# Minibinder variants against a bacterial serine hydrolase family protein

The target is a bacterial serine hydrolase family protein.

Target sequence: MTDVIIVHSMHGNSRNHWYQWLEHNLTLEGYDVTLFNFESPEAKTVDQWIEAMTKQINVRKKDTYFVTHGLGSITALKYIEMIDQPIEGFFSIAGFKEDAENIDLDIDLSNVTIDYDNIKKKVDNFYGLSSKNDKYVSYKETQRLMNALEGNLQIVEDGGHFLEEDGFETFTALQDRMQDYMTR

Starting binder sequence: MYNFSIEYIERKDLPNGETEFVYEAINNDSDEGREKVGEVVIARDPETGQLYFETNIAGISEDKFDMIDEVMDRLAERVESDPELDETITP

Computed backbone of the complex, before any changes:
């Protein structure tokens, strides 16, 4: 049974956008889904995110995939640095590198570093999805992240930031893309 | 303005009925005449109808990202101006 771990963005919690919809649908398809929840991400630090992830997430086998959104990509990568268990894949929806300068954040990333060589030893495959009209995270920032991860990047023209306000209470295209990669 | 070429490589028909078209971006300003920069896939999502692009960023240096962006823009323009190409990539 493939394990899937969903890490939401700073623009809400696990009950927003498409996260619960994806958890439900993947569960129906036979995946073991962990939906991480940081109830109120406002005024939190990266260390507080990681502490919460340590309490909620158990990476127990290779056949494991992370699905991360926005800032959730950074916090998930920091969490992955801490674990010894290798995993199969990592999806980043509108993610960015820790040194991105033109993103309006309520969280301080100035002391965050990511060891990409370490990450790439632990994760076999990286997949990015970004949108040309994202007003929170330029798709070029997701390009920079995927370049550092040596991943594959999909760019859509009109996804916004993949929030419910952008029409994403469901995300069939993501589910289909994920299952295509996960069953290869 | 970049001096580049976009060369068709192949068509991929996927199990979900989607058709992907693979192009290669070529830098024509290289001292050796032609430098392969990277591949760009273009397709339409069969459920939303949105045009999307896919590229393996690992093989593309950061100083070439603007060229890849120009390639994506040019391919989108081709789809808009060529009904036959648009029809072919539409599921």
């Amino acid at each position: 049974m493939t394990d899937v771990i969903i890490v939401h963005s700073m623009h809400g919690n696990s009950r927003n956008h498409w996260y619960q919809w994806l958890e439900h649908n993947l569960t129906l398809e036979g995946y073991d889904v962990t939906l991480f929840n940081f109830e109120s991400p406002e005024a939190k630090t990266v260390d507080q995110w990681i502490e919460a992830m340590t309490k909620q997430i158990n990476v127990r086998k290779k056949d494991t995939y992370f699905v991360t959104h926005g800032l959730g990509s950074i916090t998930a990568l920091k969490y992955i640095e801490m674990i010894d268990q290798p995993i199969e894949g990592f999806f980043s929806i509108a993610g960015f590198k820790e040194d991105a300068e033109n993103i309006d954040l309520d969280i301080d990333l100035s002391n965050v570093t990511i060891d990409y060589d370490n990450i790439k030893k632990k994760v076999d495959n990286f997949y990015g999805l970004s949108s040309k009209n994202d007003k929170y995270v330029s798709y070029k920032e997701t390009q920079r992240l995927m370049n550092a991860l040596e991943g594959n990047l999909q760019i859509v023209e009109d996804g916004g930031h993949f929030l419910e306000e952008d029409g994403f209470e469901t995300f069939t295209a993501l589910q289909d893309r994920m299952q295509d990669y996960m069953t290869r | 303005m970049y001096n580049f070429s976009i060369e068709y490589i192949e068509r991929k028909d996927l199990p979900n009925g989607e058709t992907e078209f693979v192009y290669e971006a070529i830098n024509n300003d290289s001292d050796e005449g032609r430098e392969k920069v990277g591949e760009v896939v273009i397709a339409r999502d069969p459920e939303t109808g949105q045009l999307y692009f896919e590229t393996n960023i690992a093989g593309i240096s950061e100083d070439k990202f603007d060229m890849i962006d120009e390639v994506m823009d040019r391919l989108a323009e081709r789809v808009e101006s060529d009904p036959e190409l648009d029809e072919t990539i539409t599921p």

All structures and binding outcomes here are computer predictions, not measurements.

## The pairing strand and the loop before it

The first mutant puts arginine in place of Pro46 in a loop of the starting binder, and predicted binding is stronger. Neither residue makes a lasting contact with the target in this comparison. Elsewhere, binder Glu47 stops resting against target Thr172, and binder Ile57 loses its backbone hydrogen bond to target Gly151. These contacts do not explain the gain, although removing proline may let the loop settle more comfortably. Arg46 is carried forward in the template, the best design so far, on which each new mutant is built and against which it is judged.

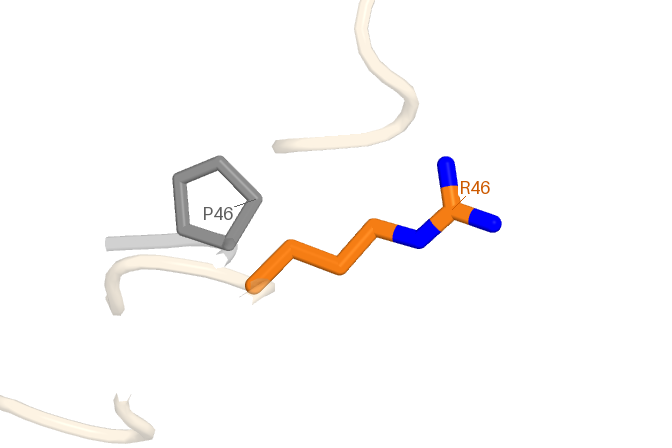
Arginine (orange) in place of binder Pro46 (gray), with no target residue, blue in these close-ups, near enough to be drawn. These views use one predicted model apiece and draw its polar contacts as dashes; the text goes by what most predictions agree on, which may be fewer bonds.

With tryptophan in place of Leu51, the design is a far poorer predicted binder, and the template keeps its leucine. Leu51 lies in the binder's fourth strand, which pairs with a strand of the target. It lies against target Glu157, and the two residues share a backbone hydrogen bond. The mutant cannot be placed on the target with any confidence, so there are no new contacts to compare. The large indole ring may not fit where the two backbones have to approach closely.

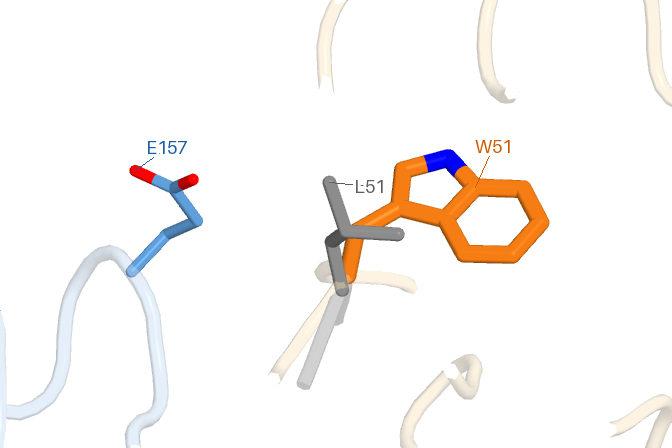
Tryptophan in place of binder Leu51, shown with target Glu157.

## The helix face and the loop after the pairing strand

Threonine in place of Asp66, in the binder's helix, is predicted to be harmful and is not kept. The aspartate forms a salt bridge with target Lys140, whereas the uncharged threonine finds no consistent partner. Binder Phe65, next door, also loses its contact with target Arg144. This target helix presents positive side chains, so an acidic residue opposite it probably helps hold the two helices together.

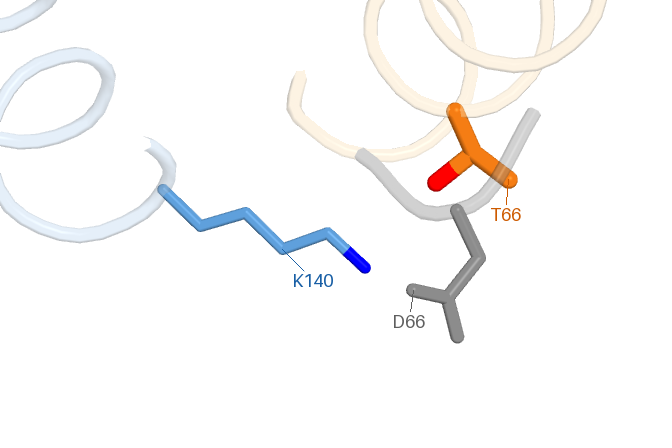
Threonine in place of binder Asp66, shown with target Lys140.

The next mutant carries leucine in place of Ala58, in the loop after the pairing strand, and the modelled interface deteriorates. Alanine sits against target Glu150, but leucine, despite its greater size, makes no persistent contact. Binder Phe65 gains a contact with target Lys140, and binder Glu47 is no longer close to the like charge of target Asp176, yet neither change compensates. A branched hydrocarbon may be a poor match for the polar surroundings of target Glu150. The template is unchanged.

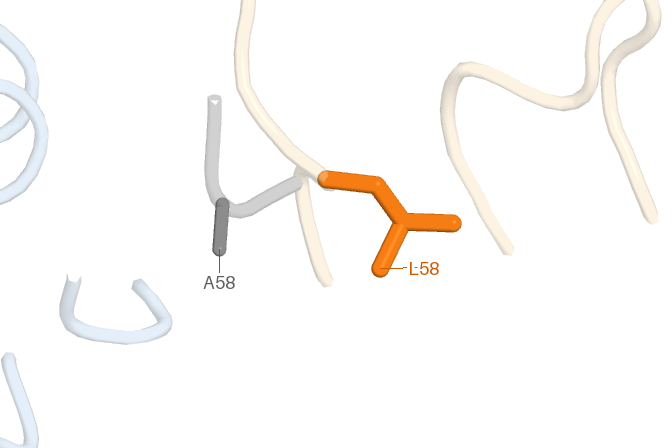
Leucine in place of binder Ala58, with the old binder overlaid on the new pose and no target residue near enough to be drawn.

Leucine in place of Asp69 makes predicted binding much weaker. From the binder's helix, the aspartate hydrogen-bonds to target Tyr139 and lies against target Lys140, with which it forms a salt bridge. The leucine mutant has no reliable bound arrangement. Leucine resembles aspartate in shape but offers neither charge nor side-chain hydrogen bonding, which suggests that those polar interactions matter here. Asp69 stays.

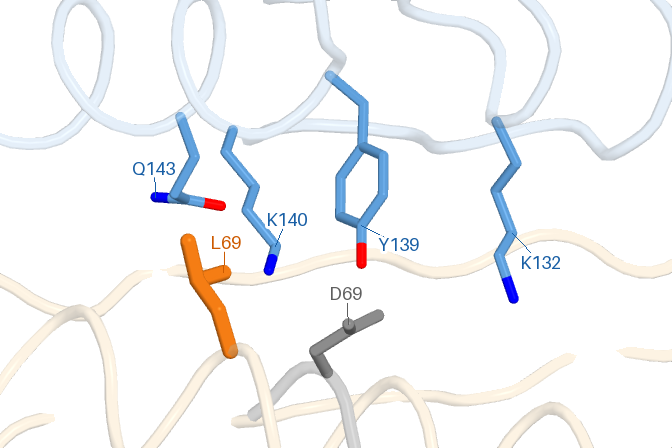
Leucine in place of binder Asp69, shown with target Lys132, Tyr139, Lys140 and Gln143.

Methionine in place of Ile57, together with glutamate in place of Ala58, gives a far better predicted binder. In the template, loop residue Ile57 touches only target Gln143. Methionine spreads across target Gln143, Met146 and Asn147, while its backbone hydrogen-bonds to target Asn147 and to the backbone of target Gly151. Binder Glu58 keeps the contact that alanine made with target Glu150, although it brings two negative charges close together.

Further away, binder Asp69 gains a hydrogen bond to target Gln143, and binder Glu47 returns to target Thr172 and leaves target Asp176. A plausible reading is that the flexible, unbranched methionine fits along the target helix and seats the loop backbone. The mutations arrive together, however, so neither can take the credit from this mutant alone. Both enter the template.

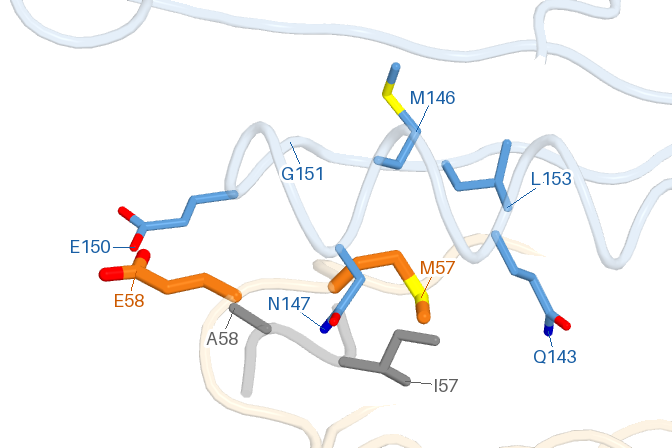
Methionine in place of binder Ile57 and glutamate in place of binder Ala58, shown with target Gln143, Met146, Asn147, Glu150, Gly151 and Leu153.

## The middle of the pairing strand and the helix beside it

Histidine in place of Phe53 and tryptophan in place of Glu54, both in the pairing strand, make the modelled interface deteriorate sharply. Phe53 shares a backbone hydrogen bond with target Ile155, while histidine only grazes target Gln154 and Ile155. Glu54 hydrogen-bonds to target Asn152 and Tyr181 and forms a salt bridge with target Arg177. Tryptophan lies against target Asn152, Gln154 and Tyr181 but keeps none of those polar bonds.

The preceding stretch of the binder loosens too. Arg46 loses the salt bridge that it makes with target Asp176 in the current template, Glu47 leaves target Thr172, and Gln50 loses its hydrogen bond to the backbone of target Asp158. Aromatic bulk seems a poor exchange for strand pairing and matched charges, though either mutation could be responsible. Neither is kept.

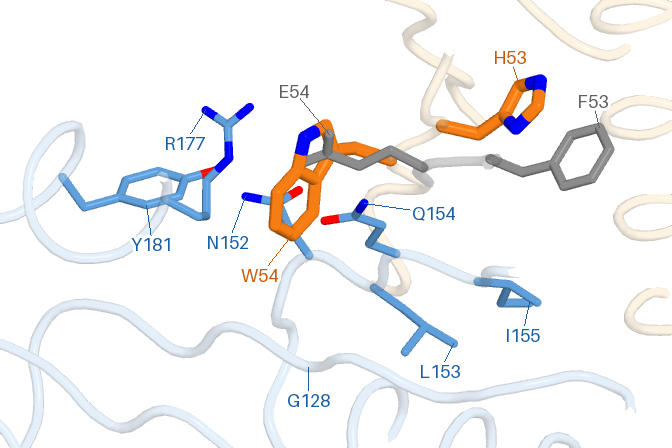
Histidine in place of binder Phe53 and tryptophan in place of binder Glu54, shown with target residues including Asn152, Gln154, Ile155, Arg177 and Tyr181.

With tyrosine in place of Met72, in the binder's helix, predicted binding is weaker. Both side chains rest on target Ile155, and the only contact lost is the salt bridge between binder Arg46 and target Asp176. The local contacts therefore do not account for the result. The rigid, hydroxyl-tipped ring may suit this hydrophobic spot less well than methionine, which remains in the template.

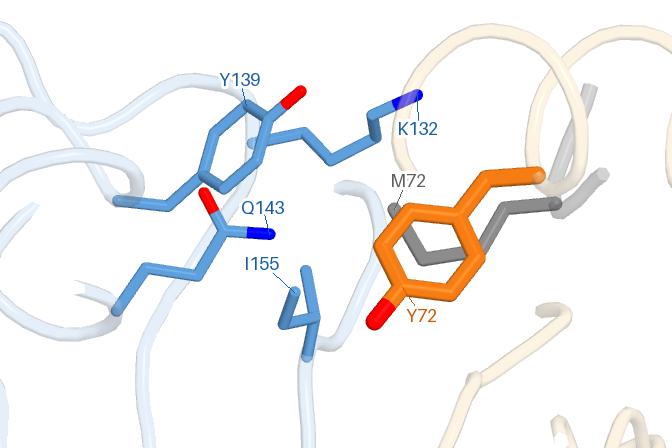
Tyrosine in place of binder Met72, shown with target Lys132, Tyr139, Gln143 and Ile155.

## The binder's loops and the polar patch on the target helix

A mutant with tyrosine in place of Asn16 and glutamate in place of Asp69 is a much poorer predicted binder. Loop residue Asn16 only brushes target Asp176, and tyrosine settles against target Asp180 instead. In the helix, glutamate preserves the aspartate's contacts with target Tyr139 and its salt bridge with target Lys140, but loses the hydrogen bond to target Gln143. Side-chain length may thus matter at position 69 as well as charge, although the tyrosine could also cause the decline. The template takes neither mutation.

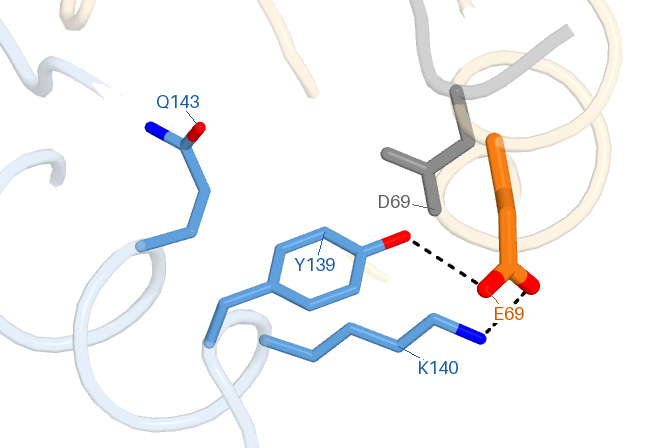
Glutamate in place of binder Asp69, shown with target Tyr139, Lys140 and Gln143.

Leucine in place of Met57 is predicted to be very harmful. It makes only glancing contact with target Gln143 and Asn147, giving up methionine's contact with target Met146 and the backbone hydrogen bonds to target Asn147 and Gly151. Binder Arg46, Glu47 and Gln50 also lose interactions. A new hydrogen bond from binder Asn16 to target Asp180 and a salt bridge from binder Glu18 to target Arg177 do not make up the difference.

This single mutation shows that the template depends on Met57, which is retained. Since leucine is similarly hydrophobic, methionine's advantage probably lies in its longer, unbranched shape.

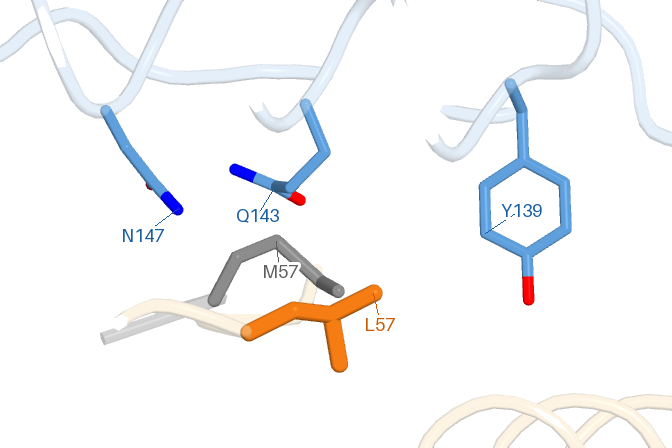
Leucine in place of binder Met57, with the old binder overlaid on the new pose, shown with target Tyr139, Gln143 and Asn147.

When the binder has arginine in place of Glu47 and phenylalanine in place of Asp69, predicted binding is far weaker. In the loop, Arg47 keeps the contact with target Thr172 and forms a salt bridge with target Asp176, but binder Arg46 loses its own bridge to that residue. In the helix, Phe69 lies against target Tyr139, Lys140, Gln143 and Ile155, without the aspartate's hydrogen bonds or salt bridge. Binder Phe53, Thr55 and Glu62 gain contacts, while binder Gln50 separates from target Asp158.

The two mutations cannot be judged separately, and both are dropped. Still, every mutant that replaces Asp69 fares badly, consistent with this patch favoring a short carboxylate over added hydrophobic contact.

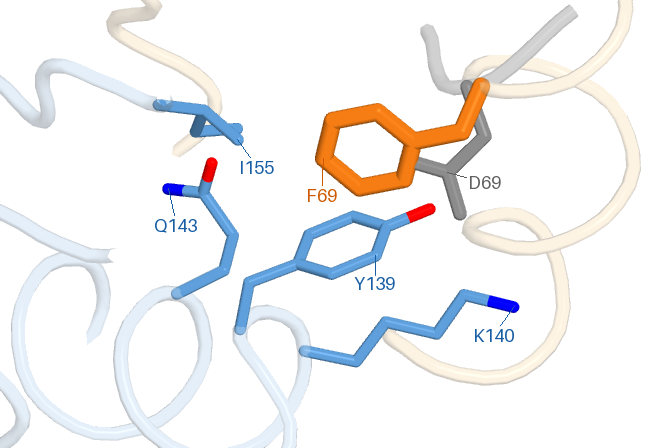
Phenylalanine in place of binder Asp69, shown with target Tyr139, Lys140, Gln143 and Ile155.

## The margins of the interface

With leucine in place of Phe21, in the binder's second strand, and glutamate in place of Arg74, in its helix, the modelled interface improves. Neither position is in regular contact with the target before or after the change. Binder Asn16 now rests against target Asp176 and hydrogen-bonds to it, while binder Glu18 comes close to that same negative charge. The benefit is presumably indirect, perhaps a small adjustment of the binder's fold, and the contacts do not reveal which mutation provides it. Both join the template.

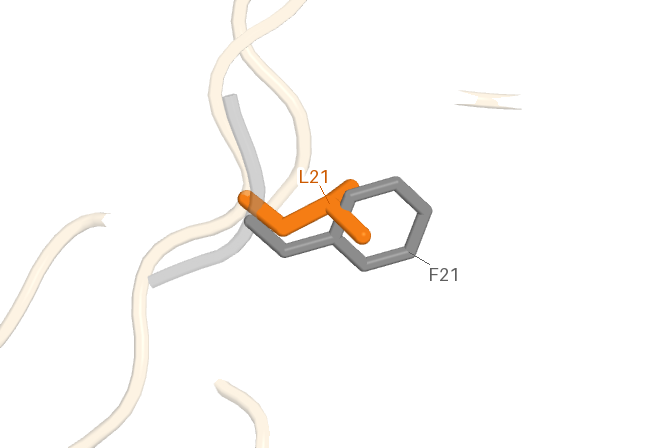
Leucine in place of binder Phe21, with no target residue near enough to be drawn.

## Hydrophobic side chains along the pairing strand

Leucine in place of Phe53, combined with asparagine in place of Glu58, makes a far poorer predicted binder. Little changes locally: Leu53 keeps the backbone hydrogen bond with target Ile155, and Asn58 still touches target Glu150, now without a like charge. Elsewhere, binder Asn16 loses its hold on target Asp176, and binder Glu47 takes over from Glu18 as the acid close to that residue. These contacts do not readily explain so large a decline. The phenyl ring may help support the strand, but its role is not isolated here. The template stays as it is.

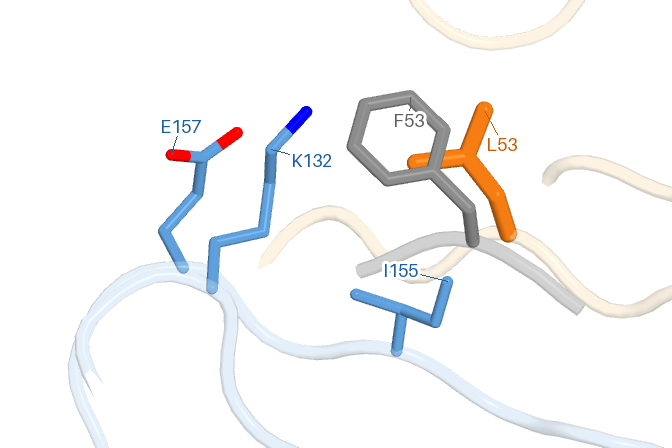
Leucine in place of binder Phe53, shown with target Lys132, Ile155 and Glu157.

Alanine in place of Leu51 is predicted to be harmful. Leucine lies against target Glu157, which the small methyl group scarcely reaches. Binder Tyr52 gains a contact with target Arg177, but binder Asn16 again loses target Asp176, and binder Glu47 comes near that like charge. Taken with the tryptophan mutant, this suggests that position 51 suits a medium-sized side chain, with excess bulk costing more than too little. Leu51 is kept.

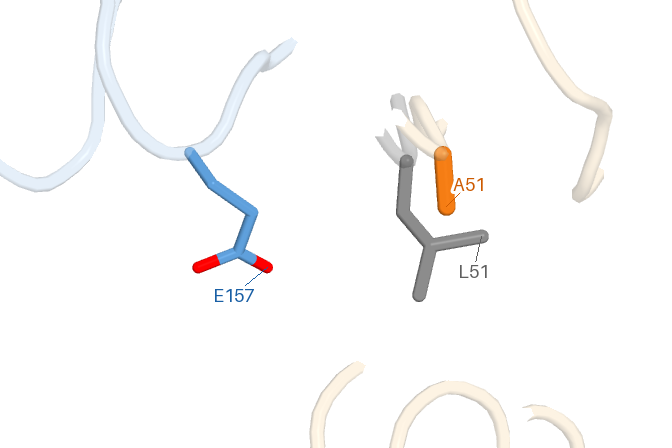
Alanine in place of binder Leu51, shown with target Glu157.

With serine in place of Phe53, the modelled interface deteriorates greatly. The backbone hydrogen bond to target Ile155 disappears, serine only skims target Leu153 and Gln154, and the binder shifts on the target. In its new position, binder Asp45 forms a salt bridge with target Arg177 but also sits near target Asp176, which binder Asn16 no longer holds.

Serine has the same backbone groups as phenylalanine, so the lost bond suggests that the side chain helps position the strand. The histidine and leucine mutants also fit a preference for a large, nonpolar ring, though each carries a second mutation. Phe53 remains.

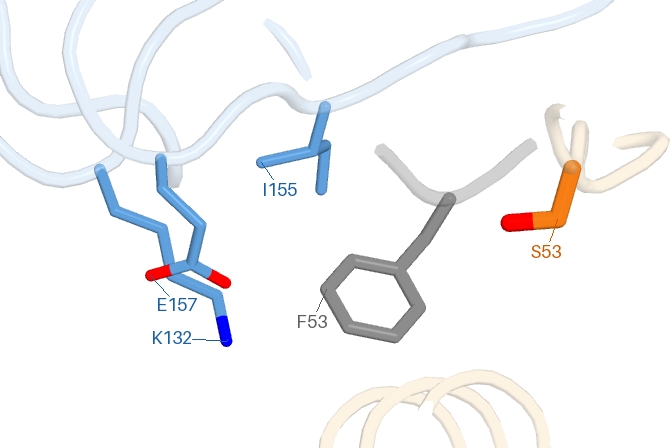
Serine in place of binder Phe53, shown with target Lys132, Ile155 and Glu157.

## The whole interface

The best design overall has leucine in place of Phe21, arginine in place of Pro46, methionine in place of Ile57, glutamate in place of Ala58 and glutamate in place of Arg74. Its predicted binding is far stronger than that of the starting binder, and its interface is modelled with confidence.

Final binder sequence: MYNFSIEYIERKDLPNGETELVYEAINNDSDEGREKVGEVVIARDRETGQLYFETNMEGISEDKFDMIDEVMDELAERVESDPELDETITP

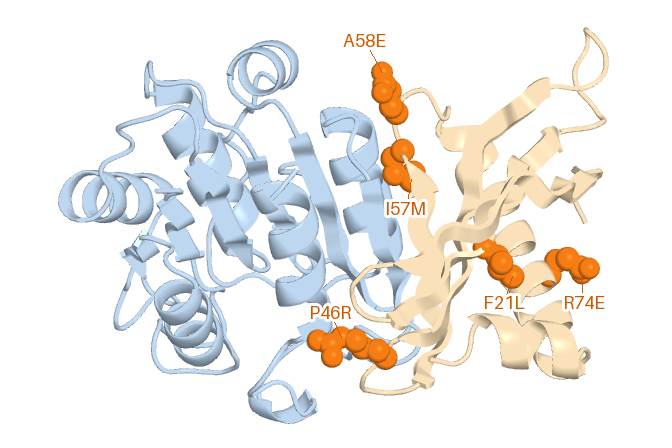
The whole final complex, with the target in pale blue, the binder in pale orange and the side chains that differ from the start as orange spheres.

The predictions favor a binder that pairs a strand with the target, through backbone hydrogen bonds from binder Phe53 and Thr55 to target Ile155 and Leu153. Along that strand they prefer a medium-sized leucine at 51 and phenylalanine at 53, and the best design keeps an acid at 54 opposite target Arg177. In the following loop they favor methionine at 57, with its side chain along target Gln143, Met146 and Asn147 and its backbone bonded to target Asn147 and Gly151.

On the binder's helix, the favored face is acidic. Glu62 meets target Arg144, Asp66 and Asp69 meet target Lys140, and Asp73 meets target Lys132. Single mutations support Asp66 and especially Asp69, which also hydrogen-bonds to target Tyr139 and Gln143. Binder Phe65 and a flexible Met72 supply the packing alongside. At the edge, binder Asn16 and Arg46 offer target Asp176 a hydrogen bond and a positive charge, and positions away from the target can help indirectly.

The predictions argue against removing the acids at binder positions 66 and 69, placing leucine at 57 or 58, shrinking Phe53, using a very large or very small residue at 51, or putting tyrosine at 72. They favor keeping the strand pairing and polar bonds intact over adding bulk that merely touches more of the target.